Point mutations in a minibinder against a DUF5615 domain-containing protein

The target was a DUF5615 domain-containing protein from Clostridia.

Target sequence: MNFVADESVDRDIVIAIRSSGHMVTYVAEMEPGITDEVVLNLANKLQAVLITSDKDFGEIVFRQGRVAAGVVLVRLMALSQETKARLVAGELNKHLDELRGAFSVITRNRLRIRKMR

Starting binder sequence: MSEEEYEALIDRVFNDLDQIAEILGIPLSDVEEVKRRIVERGIAEEFQRHAFEFELGEDDSDQAFLDYVKEILQ

Backbone model:
Amino acid sequence: MNFVADESVDRDIVIAIRSSGHMVTYVAEMEPGITDEVVLNLANKLQAVLITSDKDFGEIVFRQGRVAAGVVLVRLMALSQETKARLVAGELNKHLDELRGAFSVITRNRLRIRKMR
Amino acid sequence: MSEEEYEALIDRVFNDLDQIAEILGIPLSDVEEVKRRIVERGIAEEFQRHAFEFELGEDDSDQAFLDYVKEILQ
Repeated sequence: MNFVADESVDRDIVIAIRSSGHMVTYVAEMEPGITDEVVLNLANKLQAVLITSDKDFGEIVFRQGRVAAGVVLVRLMALSQETKARLVAGELNKHLDELRGAFSVITRNRLRIRKMR
Repeated sequence: MSEEEYEALIDRVFNDLDQIAEILGIPLSDVEEVKRRIVERGIAEEFQRHAFEFELGEDDSDQAFLDYVKEILQ
């Protein structure tokens, strides 16, 4: 599956998703000053699911419905970087077919998935 | 905002409300009245903010959304 991760996503999470055999375009590996608008356009050009840990950016995307392939908002607290990475990669792999066209939230205890209509 | 954009916003809001109401057990008559009031009062974007907070699923999110519905129905 094809993902775009904005700069709010921990590098270890990106590595874990790539290690699962997915393509991830990671904004933190690009030039500085990439705006949210550029990230959204990139996700749509690539038909990629957007991953972010930024609640405010997640809310804008939820309200505007601008990422057609889907969105994953990561809300993980008080976990090691290694544990966060395993949890996120695990949840994404378990639910790949459900992520397309959905707004999804990963917390410590669950993945919540809603279709964006 | 264009008419097309507004219609799309209302469609998203109504779909979000239908889904959340099914989860929370909100009666259909209340859902239909909330939809009417969302359009009447022009509060679709405000509703989206509350729907987003429900999707986060943090503490008391169910009750917070139910309280918001009650506020709309007052």

Every structure described here was computed, and every binding outcome was inferred from those structures rather than measured.

Design 1. Once N15D was introduced, the binder was predicted to be neither tighter nor weaker than the starting sequence, which remained the current lead. In binder helix 1, Asp15 lay against target Arg117 as Asn15 had, and added a salt bridge to target Arg114. Binder Gln19 lost its packing against that same Arg114, which may have offset the gain.

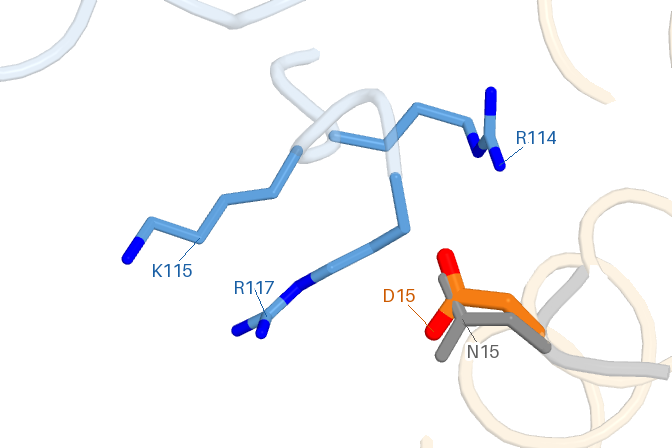
N15D with target Arg114, Lys115 and Arg117, showing the old side chain in gray, the new one in orange and target residues in blue. These views use one predicted model apiece and draw its polar contacts as dashes; the description keeps to bonds found in a majority of the models.

Design 2. With L56Q made, the binder was expected to grip the target more loosely than the current lead. Leu56, in binder helix 3, had rested against target Lys55, whereas the glutamine variant could not be placed reliably on the target. A nonpolar side chain probably suited the lysine's hydrocarbon stem better than an amide did.

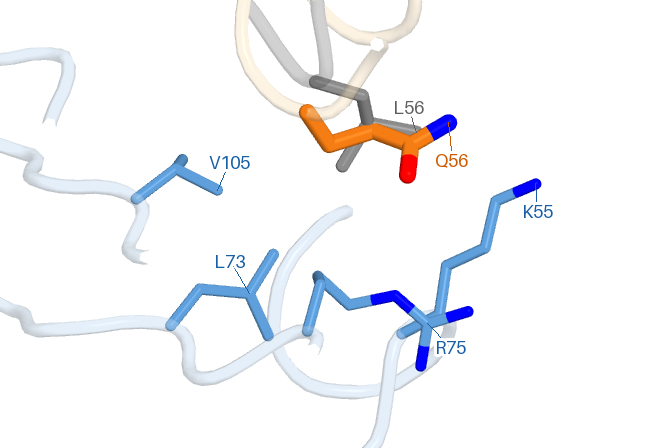
L56Q with target Lys55, Leu73, Arg75 and Val105.

Design 3. The mutation was D67N, and predicted affinity was maintained. Neither aspartate nor asparagine at this position in binder helix 4 made a lasting contact with the target, so the charge appeared to matter little. The mutation was not kept.

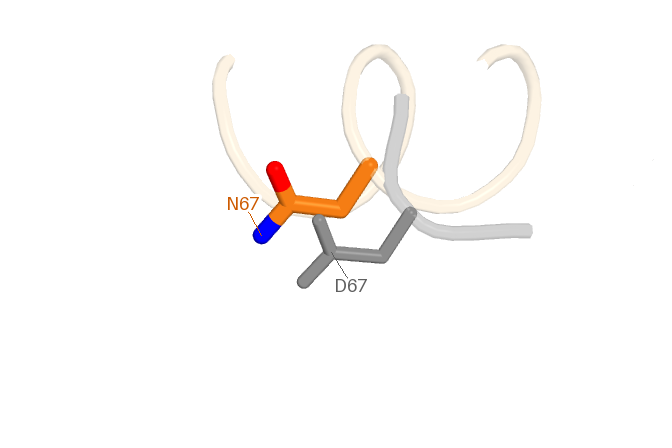
D67N, with no target residue near enough to be drawn.

Design 4. R49K left the modelled strength of the interaction about the same and was not carried forward. Arg49, in binder helix 3, had lain against target Arg63, placing like charges together. Lys49 only grazed target Glu59 and Arg63 and, being positive too, probably offered little advantage.

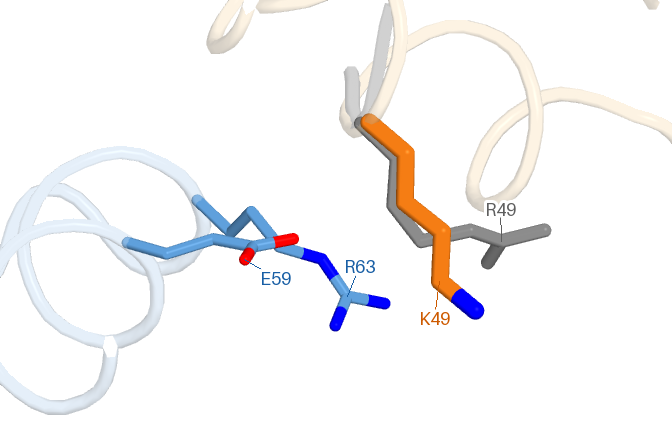
R49K with target Glu59 and Arg63.

Design 5. There was reason to expect that E58P made binding far weaker. Glu58, in the binder loop after helix 3, had formed a salt bridge with target Arg75, and the variant yielded no dependable binding arrangement. Proline removed the charge and restricted the backbone, and either change could have been responsible.

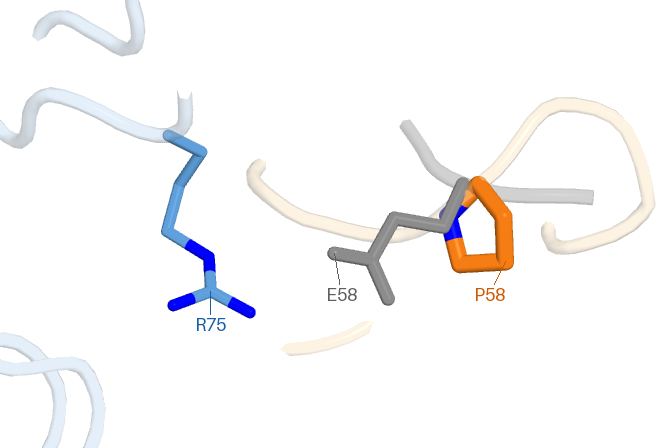
E58P laid onto the earlier design's pose, with target Arg75.

Design 6. Once E45G was introduced, the binder became tighter in the prediction, and this design took over as the current lead. Glu45, in binder helix 3, had only brushed target Arg63, whereas Gly45 hydrogen-bonded to it through the backbone. Removing the side chain may have let the arginine reach the main chain.

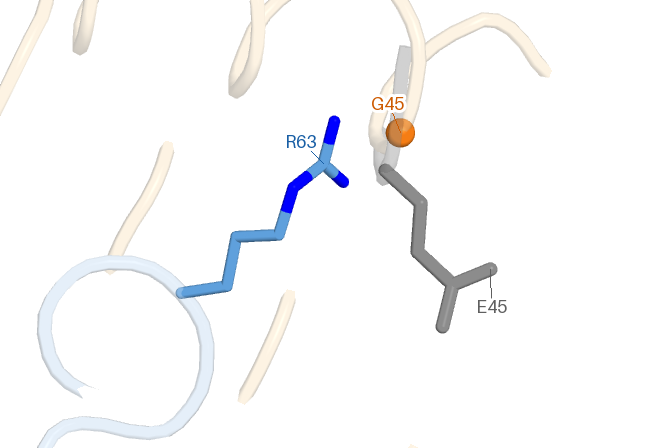
E45G with target Arg63.

Design 7. With R49H made, the binder was expected to grip more tightly than the current lead, and the mutation was kept alongside E45G. Binder Arg49 had held a positive charge near target Arg63; His49 instead nestled against target Glu59 and hydrogen-bonded to it. Unlike lysine, the largely neutral histidine could plausibly relieve the repulsion. These changes apparently outweighed binder Glu53 coming near the like charge of target Glu59, and binder Gln19 losing a hydrogen bond to the backbone of target Lys115.

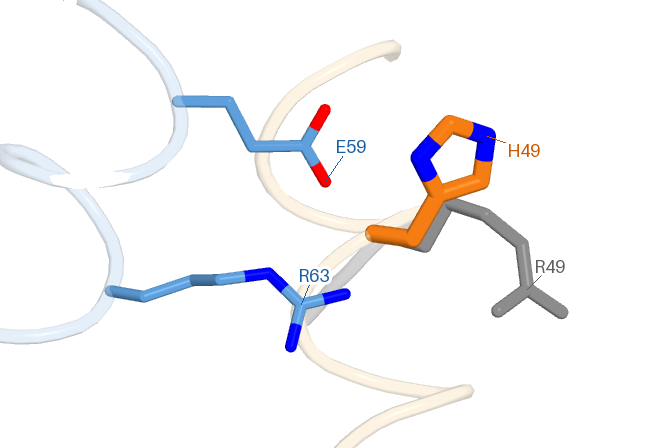
R49H with target Glu59 and Arg63.

Design 8. The mutation was E55M, and predicted affinity improved greatly, making this the current lead. Glu55, in binder helix 3, had touched target Phe62 and Arg114, with a salt bridge to the latter and a backbone hydrogen bond to target Arg112. Met55 gave up those polar bonds but settled against target Phe62, Phe103, Val105, Arg112, Ile113 and Arg114. Covering this largely hydrophobic patch was probably worth more than the charge pair. Elsewhere, binder Asn15 and Gln19 gained hydrogen bonds to the backbone of target Lys115, and Gln19 also leaned on that residue, while binder Gly57 lost its backbone hydrogen bond to target Arg110.

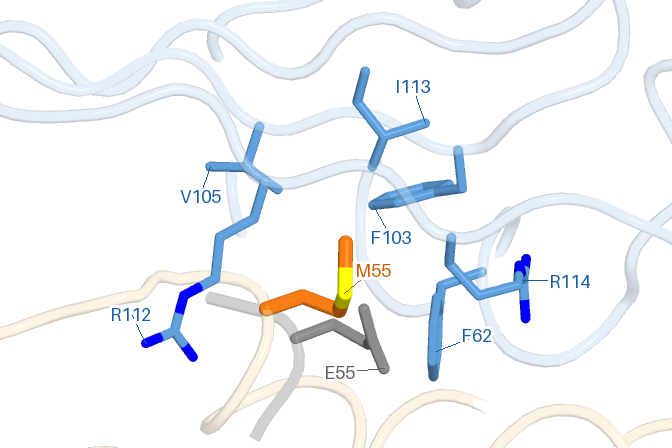
E55M with target Phe62, Phe103, Val105, Arg112, Ile113 and Arg114.

Design 9. S61D weakened the modelled interaction and was discarded. Ser61, in binder helix 4, had hydrogen-bonded to target Arg112, but Asp61 held no persistent contact. Although aspartate can pair with arginine, the geometry here seemed to suit the small hydroxyl group better.

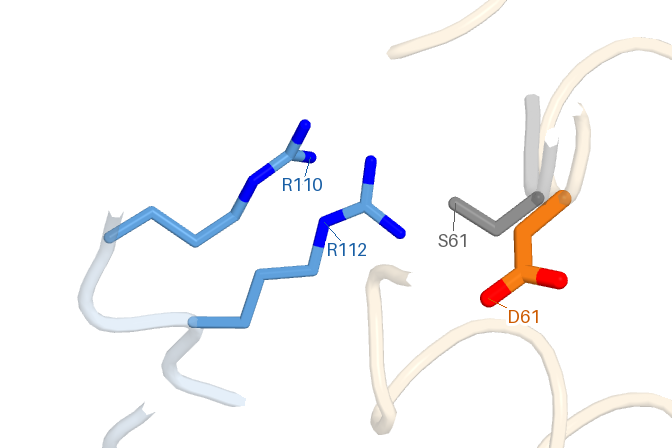
S61D with target Arg110 and Arg112.

Design 10. F52D was expected to make binding far weaker. Phe52, in binder helix 3, had been cradled by target Lys55, Gly58, Glu59, Phe62, Leu73 and Phe103, and with aspartate no trustworthy complex emerged. The likely cause was the loss of broad aromatic packing, compounded by a negative charge among hydrophobic groups and near target Glu59.

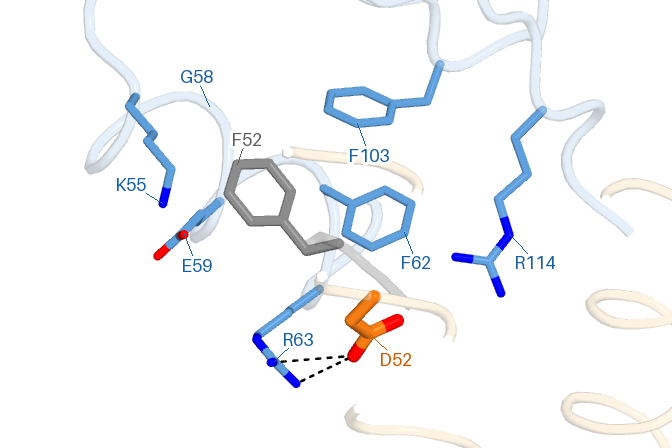
F52D with target residues including Lys55, Gly58, Glu59, Phe62 and Phe103.

Design 11. Once D62I was introduced, predicted binding became weaker than in the current lead. Asp62, in binder helix 4, had formed a salt bridge with target Arg112. Isoleucine could not pair with that charge and found no stable contact in its place, which probably explained the decline.

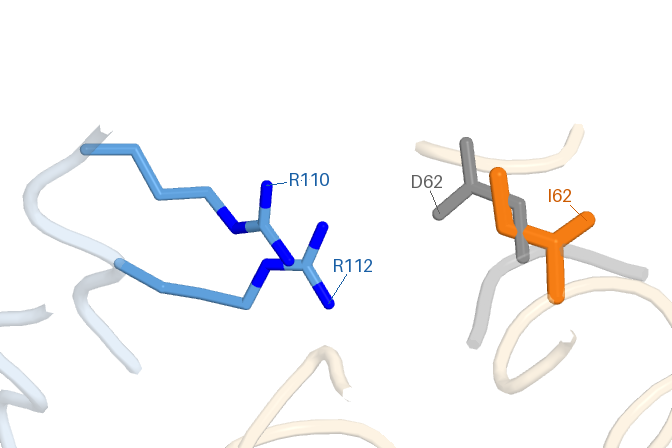
D62I with target Arg110 and Arg112.

Design 12. With D11W made, the binder was expected to grip about as tightly as the current lead, which was retained. Position 11, in binder helix 1, did not engage the target consistently as aspartate or as the much larger tryptophan. Binder Arg12 stopped resting on target Gln64, at no evident cost.

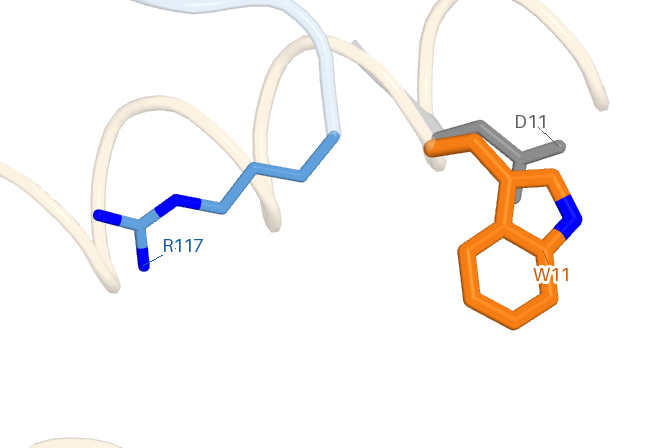
D11W with target Arg117.

Design 13. The mutation was R12K, and predicted affinity was maintained, leaving the current lead in place. Arg12, in binder helix 1, had hydrogen-bonded to the backbone of target Arg63 and lain against target Gln64. Lys12 bonded to the backbone of both, and binder Gln48 gained a hydrogen bond to target Arg63. Either long, positive donor seemed adequate here.

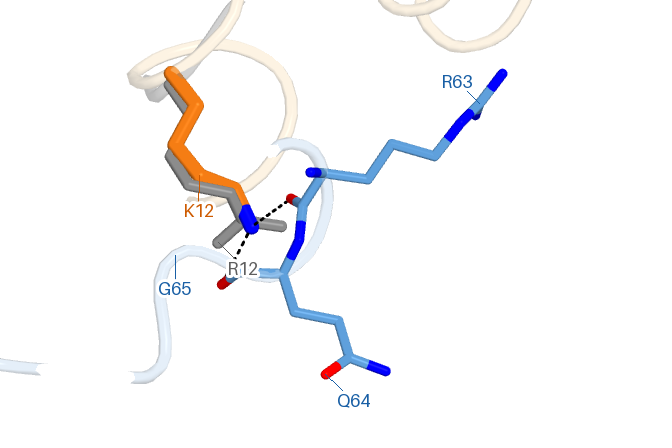
R12K with target Arg63, Gln64 and Gly65.

Design 14. D62H weakened the computed interaction. Binder His62 made only marginal contact with target Arg112, where aspartate had formed a salt bridge, and binder Arg12 lost its packing against target Gln64. Together with D62I, this suggested that the position needed a negative charge and that polarity alone was not enough.

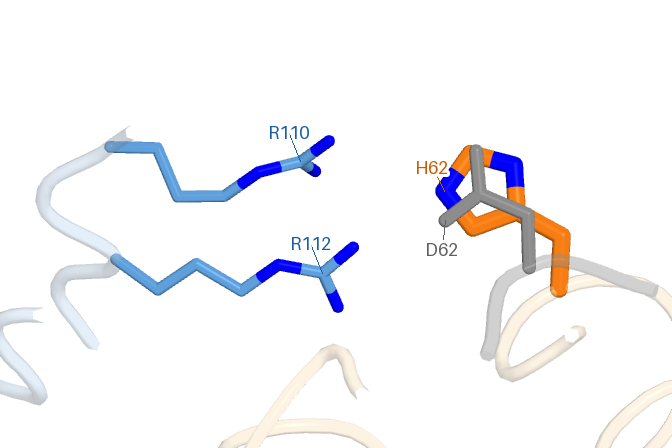
D62H with target Arg110 and Arg112.

Design 15. There was reason to expect that Q19I made binding weaker. Gln19, in binder helix 1, had lain along target Arg114 and Lys115 and hydrogen-bonded to the latter's backbone. Ile19 kept only the contact with the arginine, so losing the amide and its hold on the lysine was the probable cost.

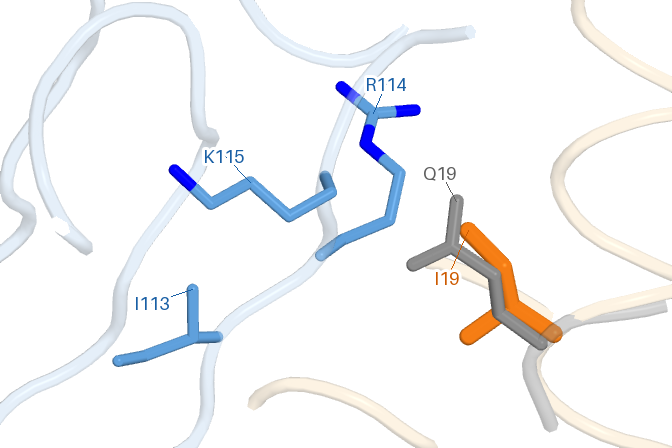
Q19I with target Ile113, Arg114 and Lys115.

Design 16. Once D11Q was introduced, predicted binding was neither tighter nor weaker, and the current lead stood. Like aspartate and tryptophan, glutamine at binder position 11 formed no sustained contact, consistent with a site outside the working interface.

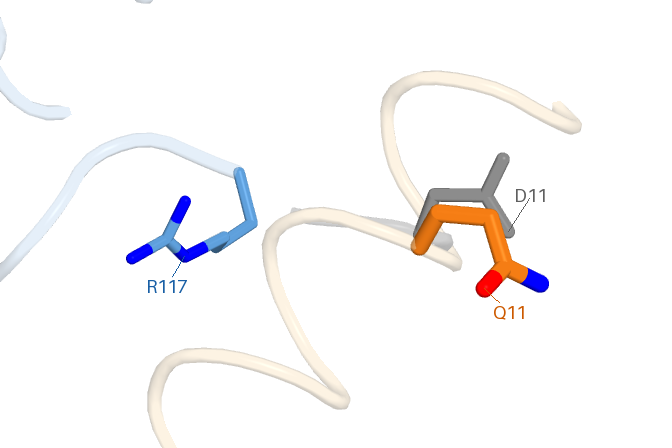
D11Q with target Arg117.

Design 17. With F54Y made, the binder was expected to hold the target about as tightly as the current lead, and the mutation was not adopted. In binder helix 3, Tyr54 preserved the packing and backbone hydrogen bond that Phe54 had made with target Arg112. The added hydroxyl appeared to contribute little, although binder Gln48 gained a hydrogen bond to target Arg63.

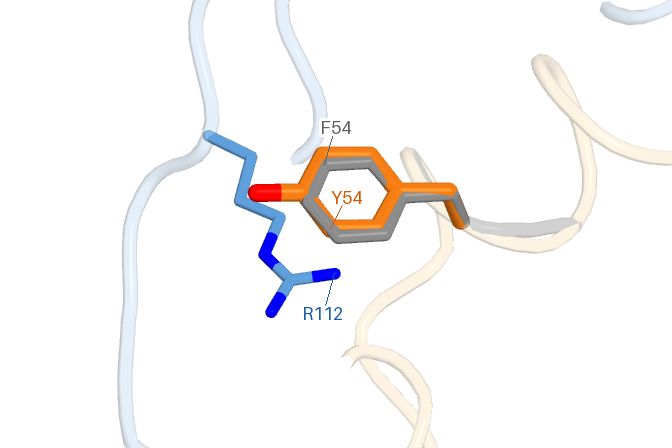
F54Y with target Arg112.

Design 18. The mutation was Q48M, and predicted affinity worsened. Gln48, in binder helix 3, had rested on target Arg63 and hydrogen-bonded to its backbone. Met48 touched target Phe62 and Arg63 but lacked that bond, and binder Arg12 no longer lay against target Gln64. The extra nonpolar contact apparently did not repay these losses.

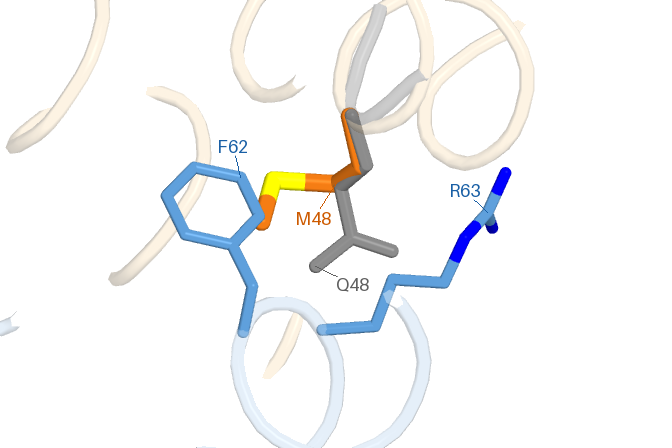
Q48M with target Phe62 and Arg63.

The best overall was design 8, which combined E45G, R49H and E55M. It was predicted to bind far more strongly than the starting binder, and its interface was modelled with confidence.

Final binder sequence: MSEEEYEALIDRVFNDLDQIAEILGIPLSDVEEVKRRIVERGIAGEFQHHAFEFMLGEDDSDQAFLDYVKEILQ

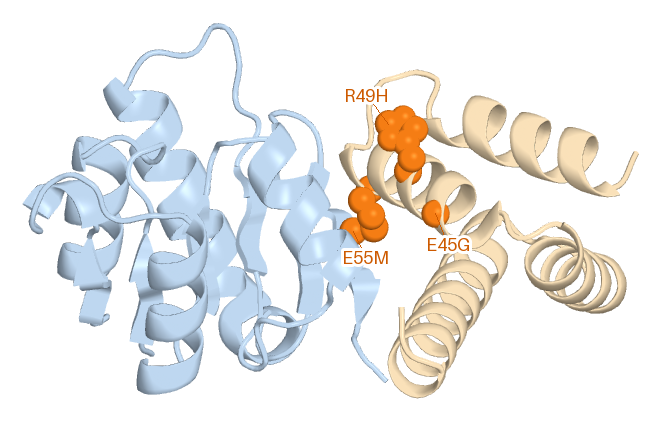
The whole final complex, with the target in pale blue, the binder in pale orange and the side chains changed by E45G, R49H and E55M as orange spheres.

The predictions favored a hydrophobic core on binder helix 3, with aromatic Phe52 and flexible, nonpolar Met55 covering the patch around target Phe62 and Phe103. Beside these, they favored binder Leu56 against target Lys55 and either phenylalanine or tyrosine at binder position 54 against target Arg112. Near target Arg63 and Glu59, the binder fared better with glycine at 45 and with histidine rather than a positive residue at 49.

Around that core, the predictions favored specific polar groups on the binder: glutamine at 19 and 48 and arginine or lysine at 12 to reach the target backbone, and serine at 61 and aspartate at 62 to hold target Arg112. Binder positions 11, 15 and 67 tolerated the substitutions tried. The changes to avoid were a negative charge at 52 or 61, a polar amide at 56, proline at 58, loss of the acid at 62, and nonpolar replacements for the glutamines at 19 and 48.